The target was a HEPN domain-containing protein from the TACK group of archaea, and the binder was a nanobody.

Target sequence: MDLLKRRALSFLEAAKFSLQKGFYDLAAFNAEQAAQIYLKATLLELIGDYPRTYSLIHLLSELKRVDEKLVDGFIRENKRGLHNLEDAYLTSRYFYKSFDREDGEYLIDLAERVISLCEKLRHSMGKI

Starting nanobody: EVQLVESGGGLVQAGGSLRLSCVASGITISDDMLAWYRQPPGNERDWVATILGIRTYYADSVKGRFTVSRDNAKNTLYLQMNSLEPEDTATYYCWDFKYPIWGQGTLVTVSS

Structure prediction before any mutation:
């Protein structure tokens, strides 16, 4: 869906802006939102629906129906980072957690890699 | 239907204060990432302040003078602006990142 993808990309831009300003906790939150919303947009496009969850691993696992090897490989390679990205949704809003520049950079890069995975899956389905 | 309606702008002398309000309807803003932007005459929109949960963030040009806050019971976002300067003259907009629709804004004019 174009609306959800536009919203996700807006969060990605907000993450980069936050990183530039030194607001690393805000960068982490926006990176998680970008990844989560883009995954939901991709599931809606390729599967027709998505689970009502904020779990990134769960959302990614639903994409195994498109390409199990590619998605399994991505999850395995990035499992710790995906948990950290997923946790930023709650920790950046409700807890005094110290994020540094490296955290912000890493999480934005990971969100971009999630989006890149989604684009690879869309390509394999003839959507781009 | 989602609406964000800004109010509280007006004419004020330098050194004065104003409190802007942004009333939300059609959504509950209590957990959302919310921001204030401003557009000076003839210029692009500039970020002013952001609130997320218990945390607030400010542009360098307004830090120490402006305070963003939220009243969840009234579903309202606020911007308290103190020690106003002529450079603060702009139309002020509130923004909910989950619902990227701009409203009419509220004009603040700071005279020297």
């Amino acid at each position: 869906m174009d609306l959800l993808k536009r919203r996700a990309l807006s969060f990605l831009e907000a993450a980069k802006f936050s990183l530039q300003k030194g607001f690393y906790d805000l960068a982490a939150f926006n990176a998680e939102q970008a990844a989560q919303i883009y995954l939901k947009a991709t599931l809606l496009e390729l599967i027709g629906d998505y689970p009502r969850t904020y779990s990134l691993i769960h959302l990614l696992s639903e994409l195994k129906r498109v390409d199990e090897k590619l998605v399994d490989g991505f999850i395995r390679e990035n499992k710790r980072g995906l948990h950290n990205l997923e946790d930023a949704y709650l920790t950046s809003r409700y807890f005094y957690k110290s994020f540094d520049r490296e955290d912000g950079e890493y999480l934005i890069d990971l969100a971009e890699r999630v989006i890149s995975l989604c684009e690879k899956l869309r390509h394999s389905m003839g959507k781009i | 239907e989602v609406q964000l309606v800004e109010s509280g702008g007006g004419l004020v002398q330098a050194g004065g204060s104003l409190r802007l309000s942004c009333v939300a309807s059609g959504i509950t803003i209590s957990d959302d990432m919310l921001a204030w932007y401003r557009q000076p005459p003839g210029n692009e929109r500039d970020w002013v302040a952001t609130i997320l949960g218990i945390r607030t963030y400010y542009a360098d040009s307004v830090k120490g003078r402006f305070t963003v806050s939220r009243d969840n019971a009234k579903n309202t976002l606020y911007l308290q602006m103190n020690s106003l300067e002529p450079e603060d003259t702009a139309t002020y907009y509130c923004w909910d990142f989950k619902y990227p629709i701009w409203g009419q804004g509220t004009l603040v004019t700071v005279s020297s």

The site was a largely helical surface, where the target's hydrophobic F11, A14, F17, F23, L26 and F29 lay among its charged or polar R7, D25, N30, S92 and R93. The nanobody met it with all three CDR loops and framework residue W47. Numbering runs sequentially along each chain and follows no antibody scheme.

Every structure and effect described here came from computational prediction, and none was measured. Each variant was built on the best design so far, the incumbent, and compared with it.

## Variant 1

For this binder, M33Q, G53M and K98F together were predicted to help binding greatly. In CDR1, methionine had rested against target L26, F29 and N30; glutamine kept L26 and hydrogen-bonded to N30. In CDR2, methionine reached target R93 and Y94, where glycine had only grazed R93. In CDR3, phenylalanine kept the backbone hydrogen bond to target R7 and added packing against R7, F11 and I37.

Binder I54 lost touch with target Y96, but the added contacts plausibly outweighed that. No substitution could be credited alone, and all three entered the new incumbent.

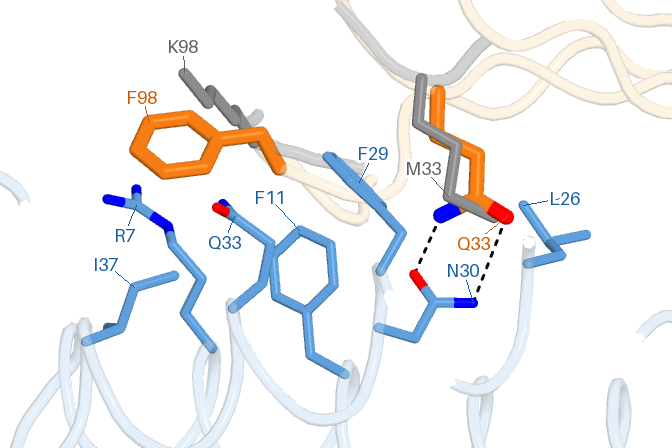
M33Q and K98F near target R7, F11, L26 and N30, with old side chains gray, new ones orange and target residues blue. Only one of the repeated predictions is pictured each time, with dashes for its possible hydrogen bonds; the text counts only contacts that most of the models share.

## Variant 2

Following L52M, Y57P and F98Y, the binder was expected to bind far less tightly. It could not be placed reliably, so its new contacts were unknown. Binder L52 had touched target L26 and F29, while Y57 had lain against target F23, D25 and L26 and hydrogen-bonded to D25. Proline offers neither ring aromaticity nor a hydroxyl, making it a suspect, though the other substitutions may have contributed.

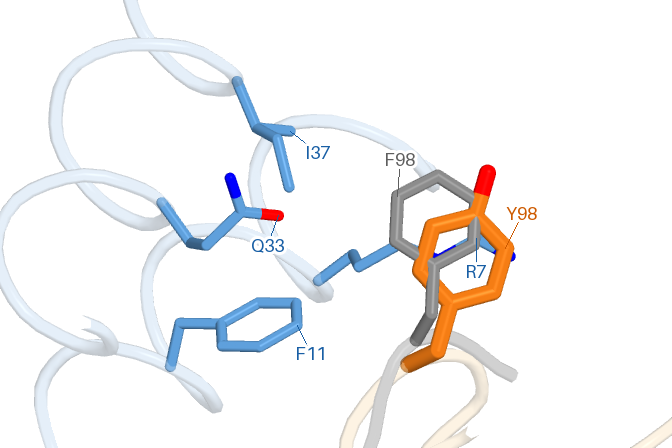
F98Y beside target R7, F11 and I37.

## Variant 3

Against the incumbent, Y99F likely tied on predicted binding. Either ring only brushed target R7, suggesting that the hydroxyl at this CDR3 position did little. The incumbent kept its tyrosine.

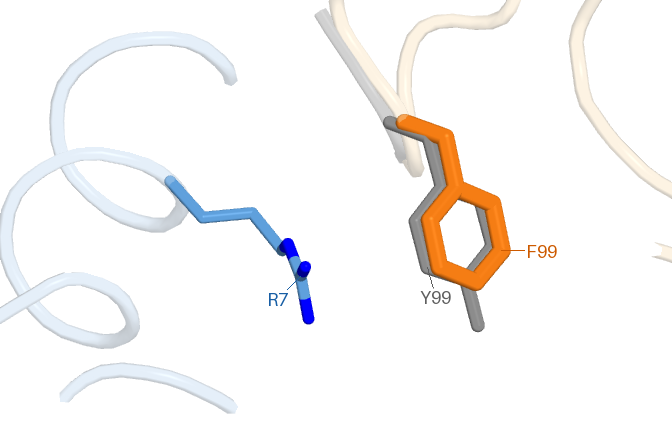
Y99F beside target R7.

## Variant 4

Y57H was predicted to hinder binding severely. Histidine retained the hydrogen bond to target D25 and the contacts with F23 and L26, but no longer packed against D25. New contacts from binder T50 to target L26, and from binder R55 to the backbone of target K97, did not compensate. A hydrogen bond alone seemed insufficient here; tyrosine's reach and shape probably mattered too.

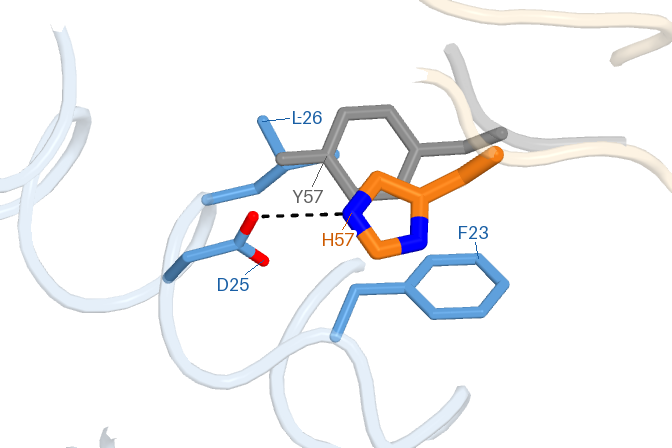
Y57H with target F23, D25 and L26.

## Variant 5

After Q33E, L52W and Y99F, the binder was expected to bind less tightly. Glutamate preserved glutamine's contacts, tryptophan extended leucine's footprint to target S92 and R93, and phenylalanine settled against target R7. However, binder Y57 lost its packing with target D25, and binder F98 lost target I37. Since Y99F alone had been neutral, the new charge or the bulkier ring seemed the likelier cause. The substitutions were discarded.

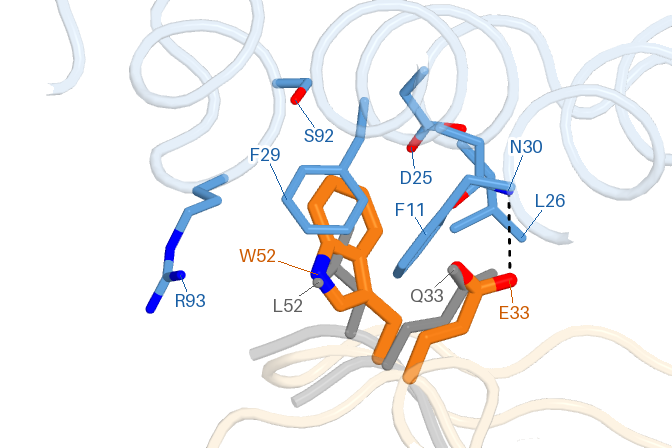
L52W and Q33E near target L26, F29, N30, S92 and R93.

## Variant 6

Against the incumbent, T50R, R55N and Y99R likely lost heavily on predicted binding. No dependable complex emerged. Binder R55 had formed a salt bridge with target D25, hydrogen-bonded to the backbone of S92 and leaned against F95. Short, neutral asparagine cannot make that salt bridge, and arginine at position 50 may have been a poor neighbor for hydrophobic target L26.

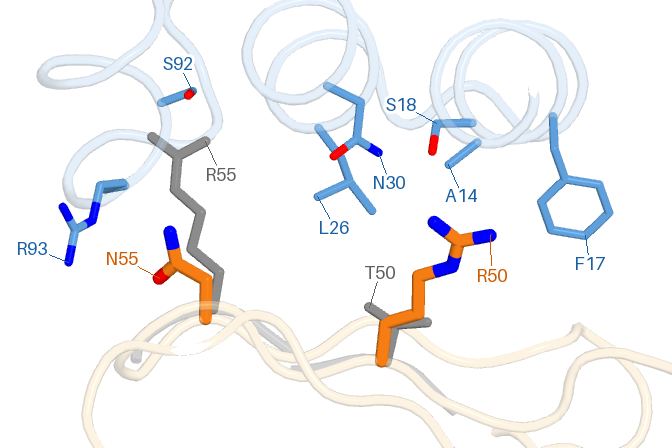
R55N and T50R near target F17, L26, S92 and R93.

## Variant 7

For this binder, D31G, Q33A and F98R were predicted to hinder binding greatly, leaving its placement uncertain. They removed the side chains behind binder D31's salt bridge to target R93, binder Q33's hydrogen bond to target N30, and binder F98's hydrophobic packing. Arginine at position 98 might also have repelled target R7. These costs could not be separated.

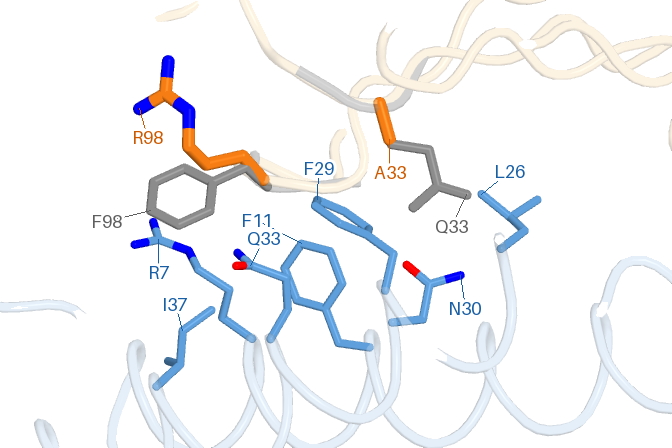
F98R and Q33A laid onto the earlier design's pose, near target R7, F11, L26 and N30.

## Variant 8

Following D31M, Y58S and F97P, the binder was expected to bind far less tightly. Methionine gave up the salt bridge to target R93, although binder D32 took it over and also met target F29. Position 58 remained marginal. Proline kept phenylalanine's contact with target F11 but not A14, and neighboring binder F98 lost target F11 and I37. That pattern suggested a disturbed CDR3 as one cause.

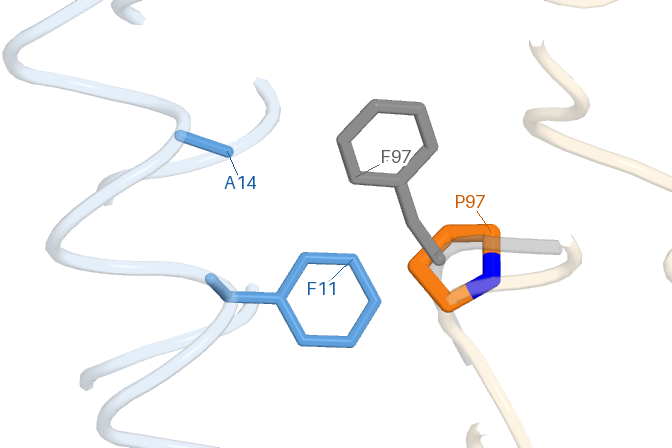
F97P beside target F11 and A14.

## Variant 9

Against the incumbent, T50I, R55K and Y57F likely lost by a wide margin on predicted binding. The model gave no trustworthy arrangement. Though conservative on paper, two substitutions altered partners of target D25: lysine keeps the charge but lacks arginine's broad hydrogen-bonding group, and phenylalanine lacks the hydroxyl. The effect of isoleucine near target L26 was unresolved.

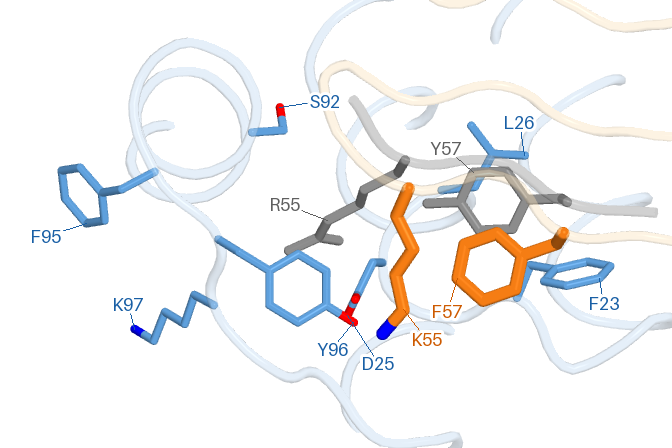
R55K and Y57F near target F23, D25, L26, S92 and F95.

## Variant 10

R55Y, Y57E and F97Y were predicted to hinder binding severely, and the docking was unreliable. The first two removed a positive charge beside target D25 and introduced a negative one, plausibly turning attraction into repulsion. The third added a hydroxyl to the ring that had met nonpolar target F11 and A14.

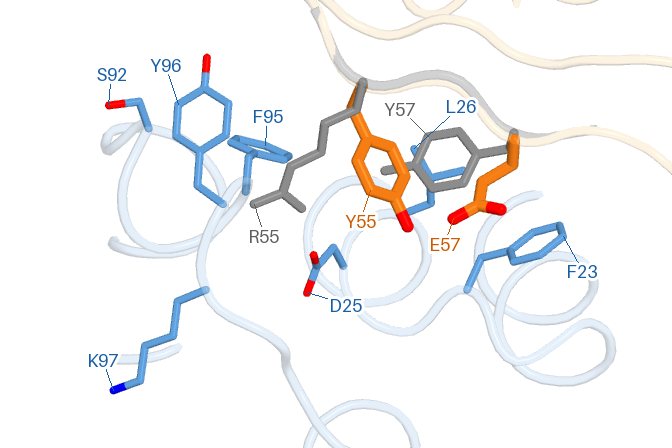
R55Y and Y57E near target F23, D25, L26, S92 and F95.

## Variant 11

With Q33L, L52F and M53N, the binder was expected to bind much less tightly. No convincing binding mode was found. Leucine could not reproduce glutamine's hydrogen bond to target N30, phenylalanine may have crowded target L26 and F29, and asparagine offered less nonpolar surface than methionine to target R93 and Y94.

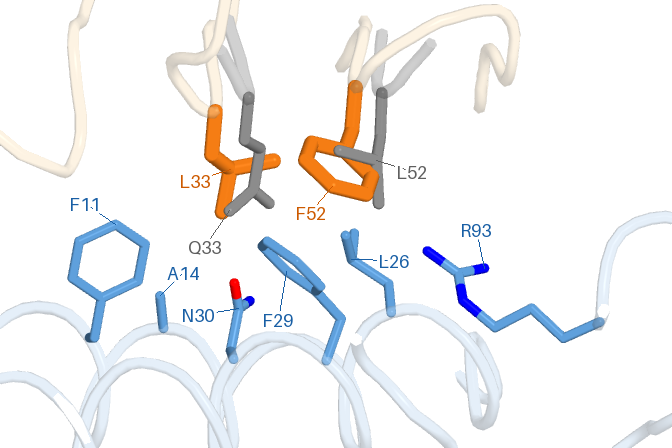
Q33L and L52F near target L26, F29, N30 and R93.

## Variant 12

Against the incumbent, L52A, R55Y and Y58L likely lost heavily on predicted binding. The complex could not be modelled with confidence. Alanine probably left a gap over target L26 and F29, while tyrosine lacked the charge to pair with target D25. Binder Y58 had only skimmed target F23, making its replacement a less obvious cause.

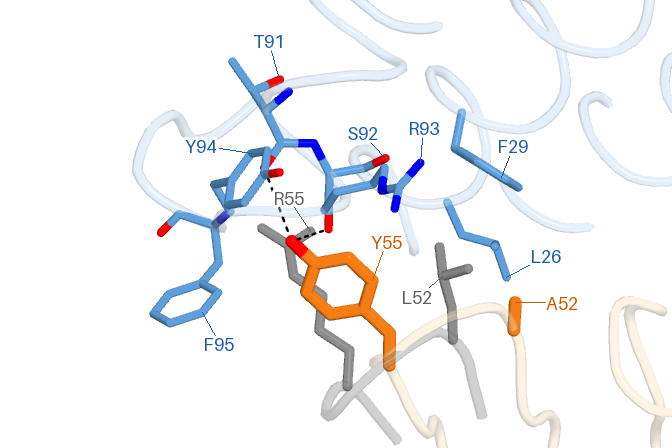
R55Y and L52A near target L26, F29, S92 and R93.

## Variant 13

For this binder, I54A was predicted to help binding. Isoleucine had touched target F95, whereas alanine made no consistent contact, and binder F98 also lost its packing against target R7. The contacts did not explain the gain, though a smaller side chain may have eased the fit of CDR2. This variant became the incumbent.

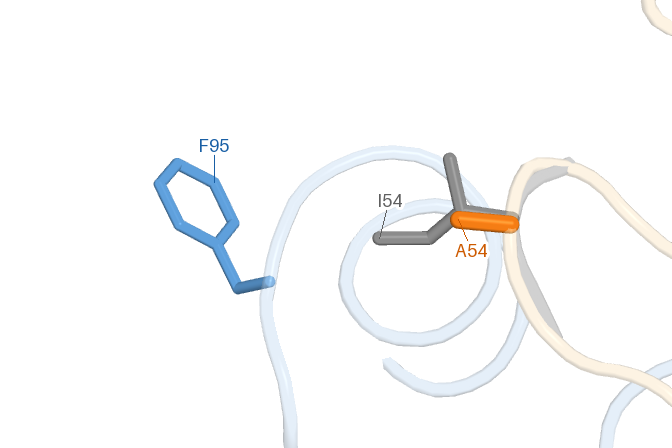
I54A beside target F95.

## Variant 14

Following T50I, Y57A and Y99W, the binder was expected to bind far less tightly, and its position was poorly defined. Alanine removed both the ring that had covered target F23 and L26 and the hydroxyl directed at D25. That seemed the likeliest cause, since binder positions 50 and 99 had made only glancing contacts.

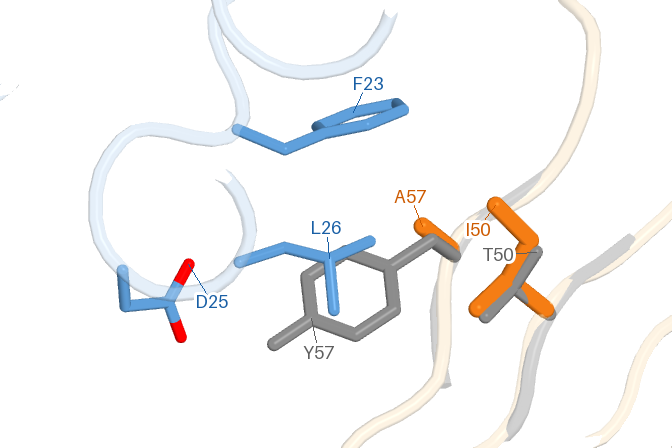
Y57A and T50I laid onto the earlier design's pose, near target F23, D25 and L26.

## Variant 15

Against the incumbent, F97M likely lost on predicted binding. Methionine kept the contacts with target F11 and A14 and added S10, while binder R55 gained packing against target D25. More contact did not mean a better design. Phenylalanine's rigid, flat ring perhaps fitted this patch better than a flexible chain, and it was retained.

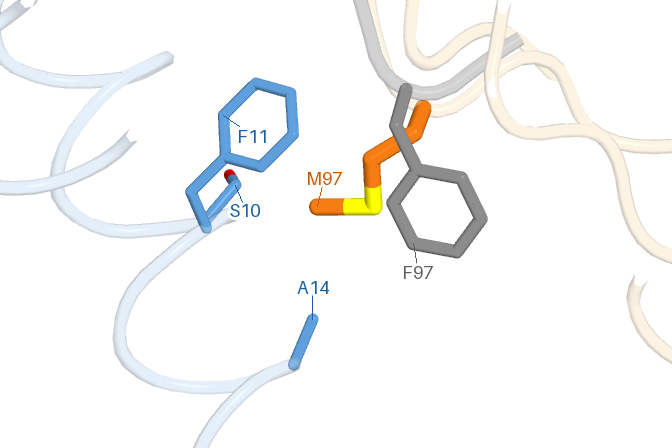
F97M with target S10, F11 and A14.

## Variant 16

Y57F was predicted to hinder binding greatly. The ring still met target F23 and L26, but both the hydrogen bond and the packing with D25 disappeared. Binder F98 regained target R7 without rescuing the result. Because only a hydroxyl had been removed, this variant isolated that group's importance. Taken with Y57H, it suggested that the position needed a hydrogen-bond donor held at tyrosine's reach.

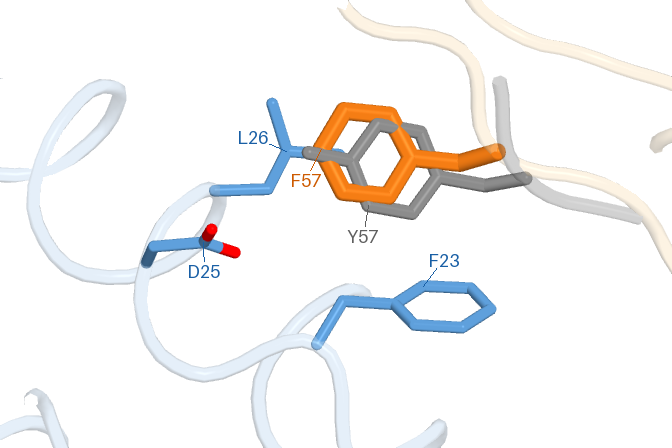
Y57F with target F23, D25 and L26.

## Variant 17

After T28N, D32N and P100G, the binder was expected to bind more tightly. Neither CDR1 position engaged the target consistently before or after. Glycine lost proline's faint contact with target R7, and binder F98 lost its packing against target F11. The contacts offered no explanation; altered charge or loop flexibility may have contributed. All three substitutions passed into the new incumbent.

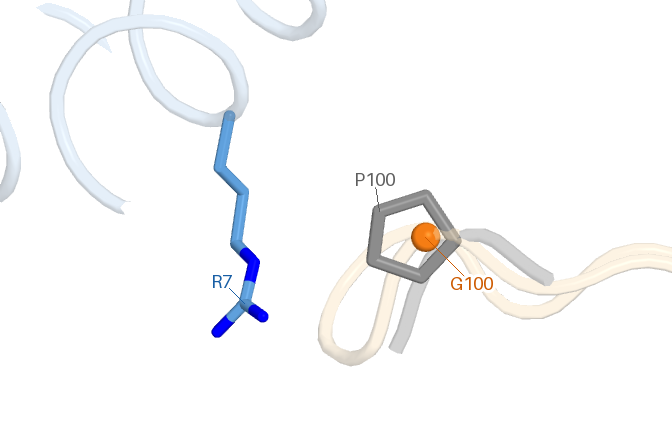
P100G beside target R7.

## Variant 18

Against the incumbent, L52Y, Y57I and F97W likely lost by a wide margin on predicted binding. No credible complex was obtained. Isoleucine could not hydrogen-bond to target D25, and the larger rings at positions 52 and 97 may have crowded the target's L26/F29 and F11/A14 patches, respectively.

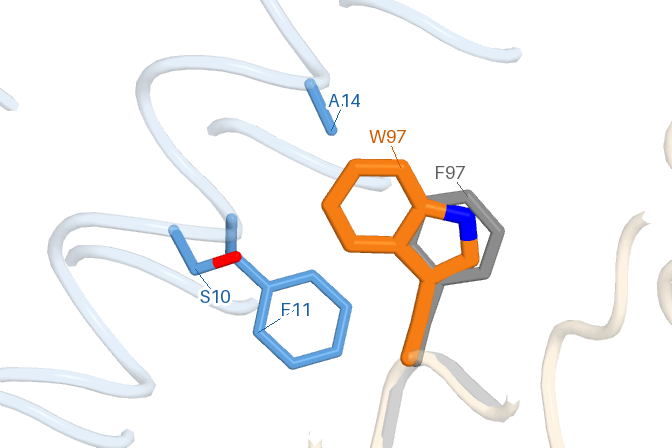
F97W laid onto the earlier design's pose, near target S10, F11 and A14.

## The final design and the target's preferences

The best design was variant 17, carrying T28N, D32N, M33Q, G53M, I54A, K98F and P100G. It had a confidently modelled interface and was predicted to bind far better than the starting nanobody.

Final nanobody: EVQLVESGGGLVQAGGSLRLSCVASGINISDNQLAWYRQPPGNERDWVATILMARTYYADSVKGRFTVSRDNAKNTLYLQMNSLEPEDTATYYCWDFFYGIWGQGTLVTVSS

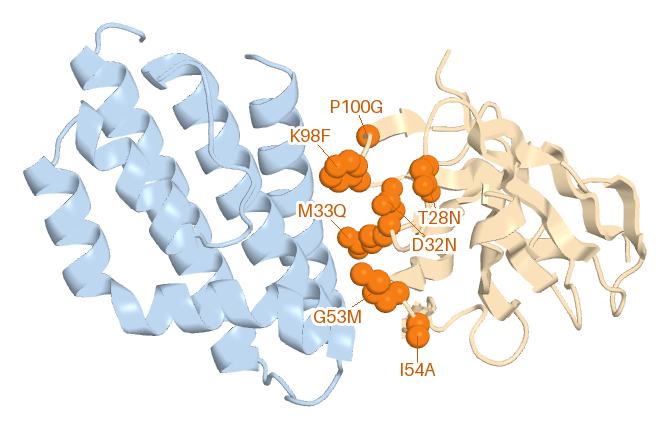
The whole final complex, with the target pale blue, the binder pale orange and side chains that differ from the start as orange spheres.

The predictions favored a binder that surrounded target D25 with a salt bridge from R55 and a hydrogen bond from Y57, whose ring also covered target F23 and L26. Evidence was strongest for Y57, since R55 was only ever changed alongside other residues. Hydrophobic contacts completed the core: binder F97 against target F11 and A14, binder L52 against target L26 and F29, and the untested binder W47 against target F17 and F23.

Around that core, the predictions favored, as a set, a polar Q33 facing target N30, a long nonpolar M53 along target R93, and an aromatic F98 whose backbone bonded to target R7. They preferred alanine to isoleucine at binder position 54 and tolerated phenylalanine at 99. They argued against replacing Y57 even with a close relative, exchanging F97 for a flexible chain and, less directly, replacing R55 or resizing L52.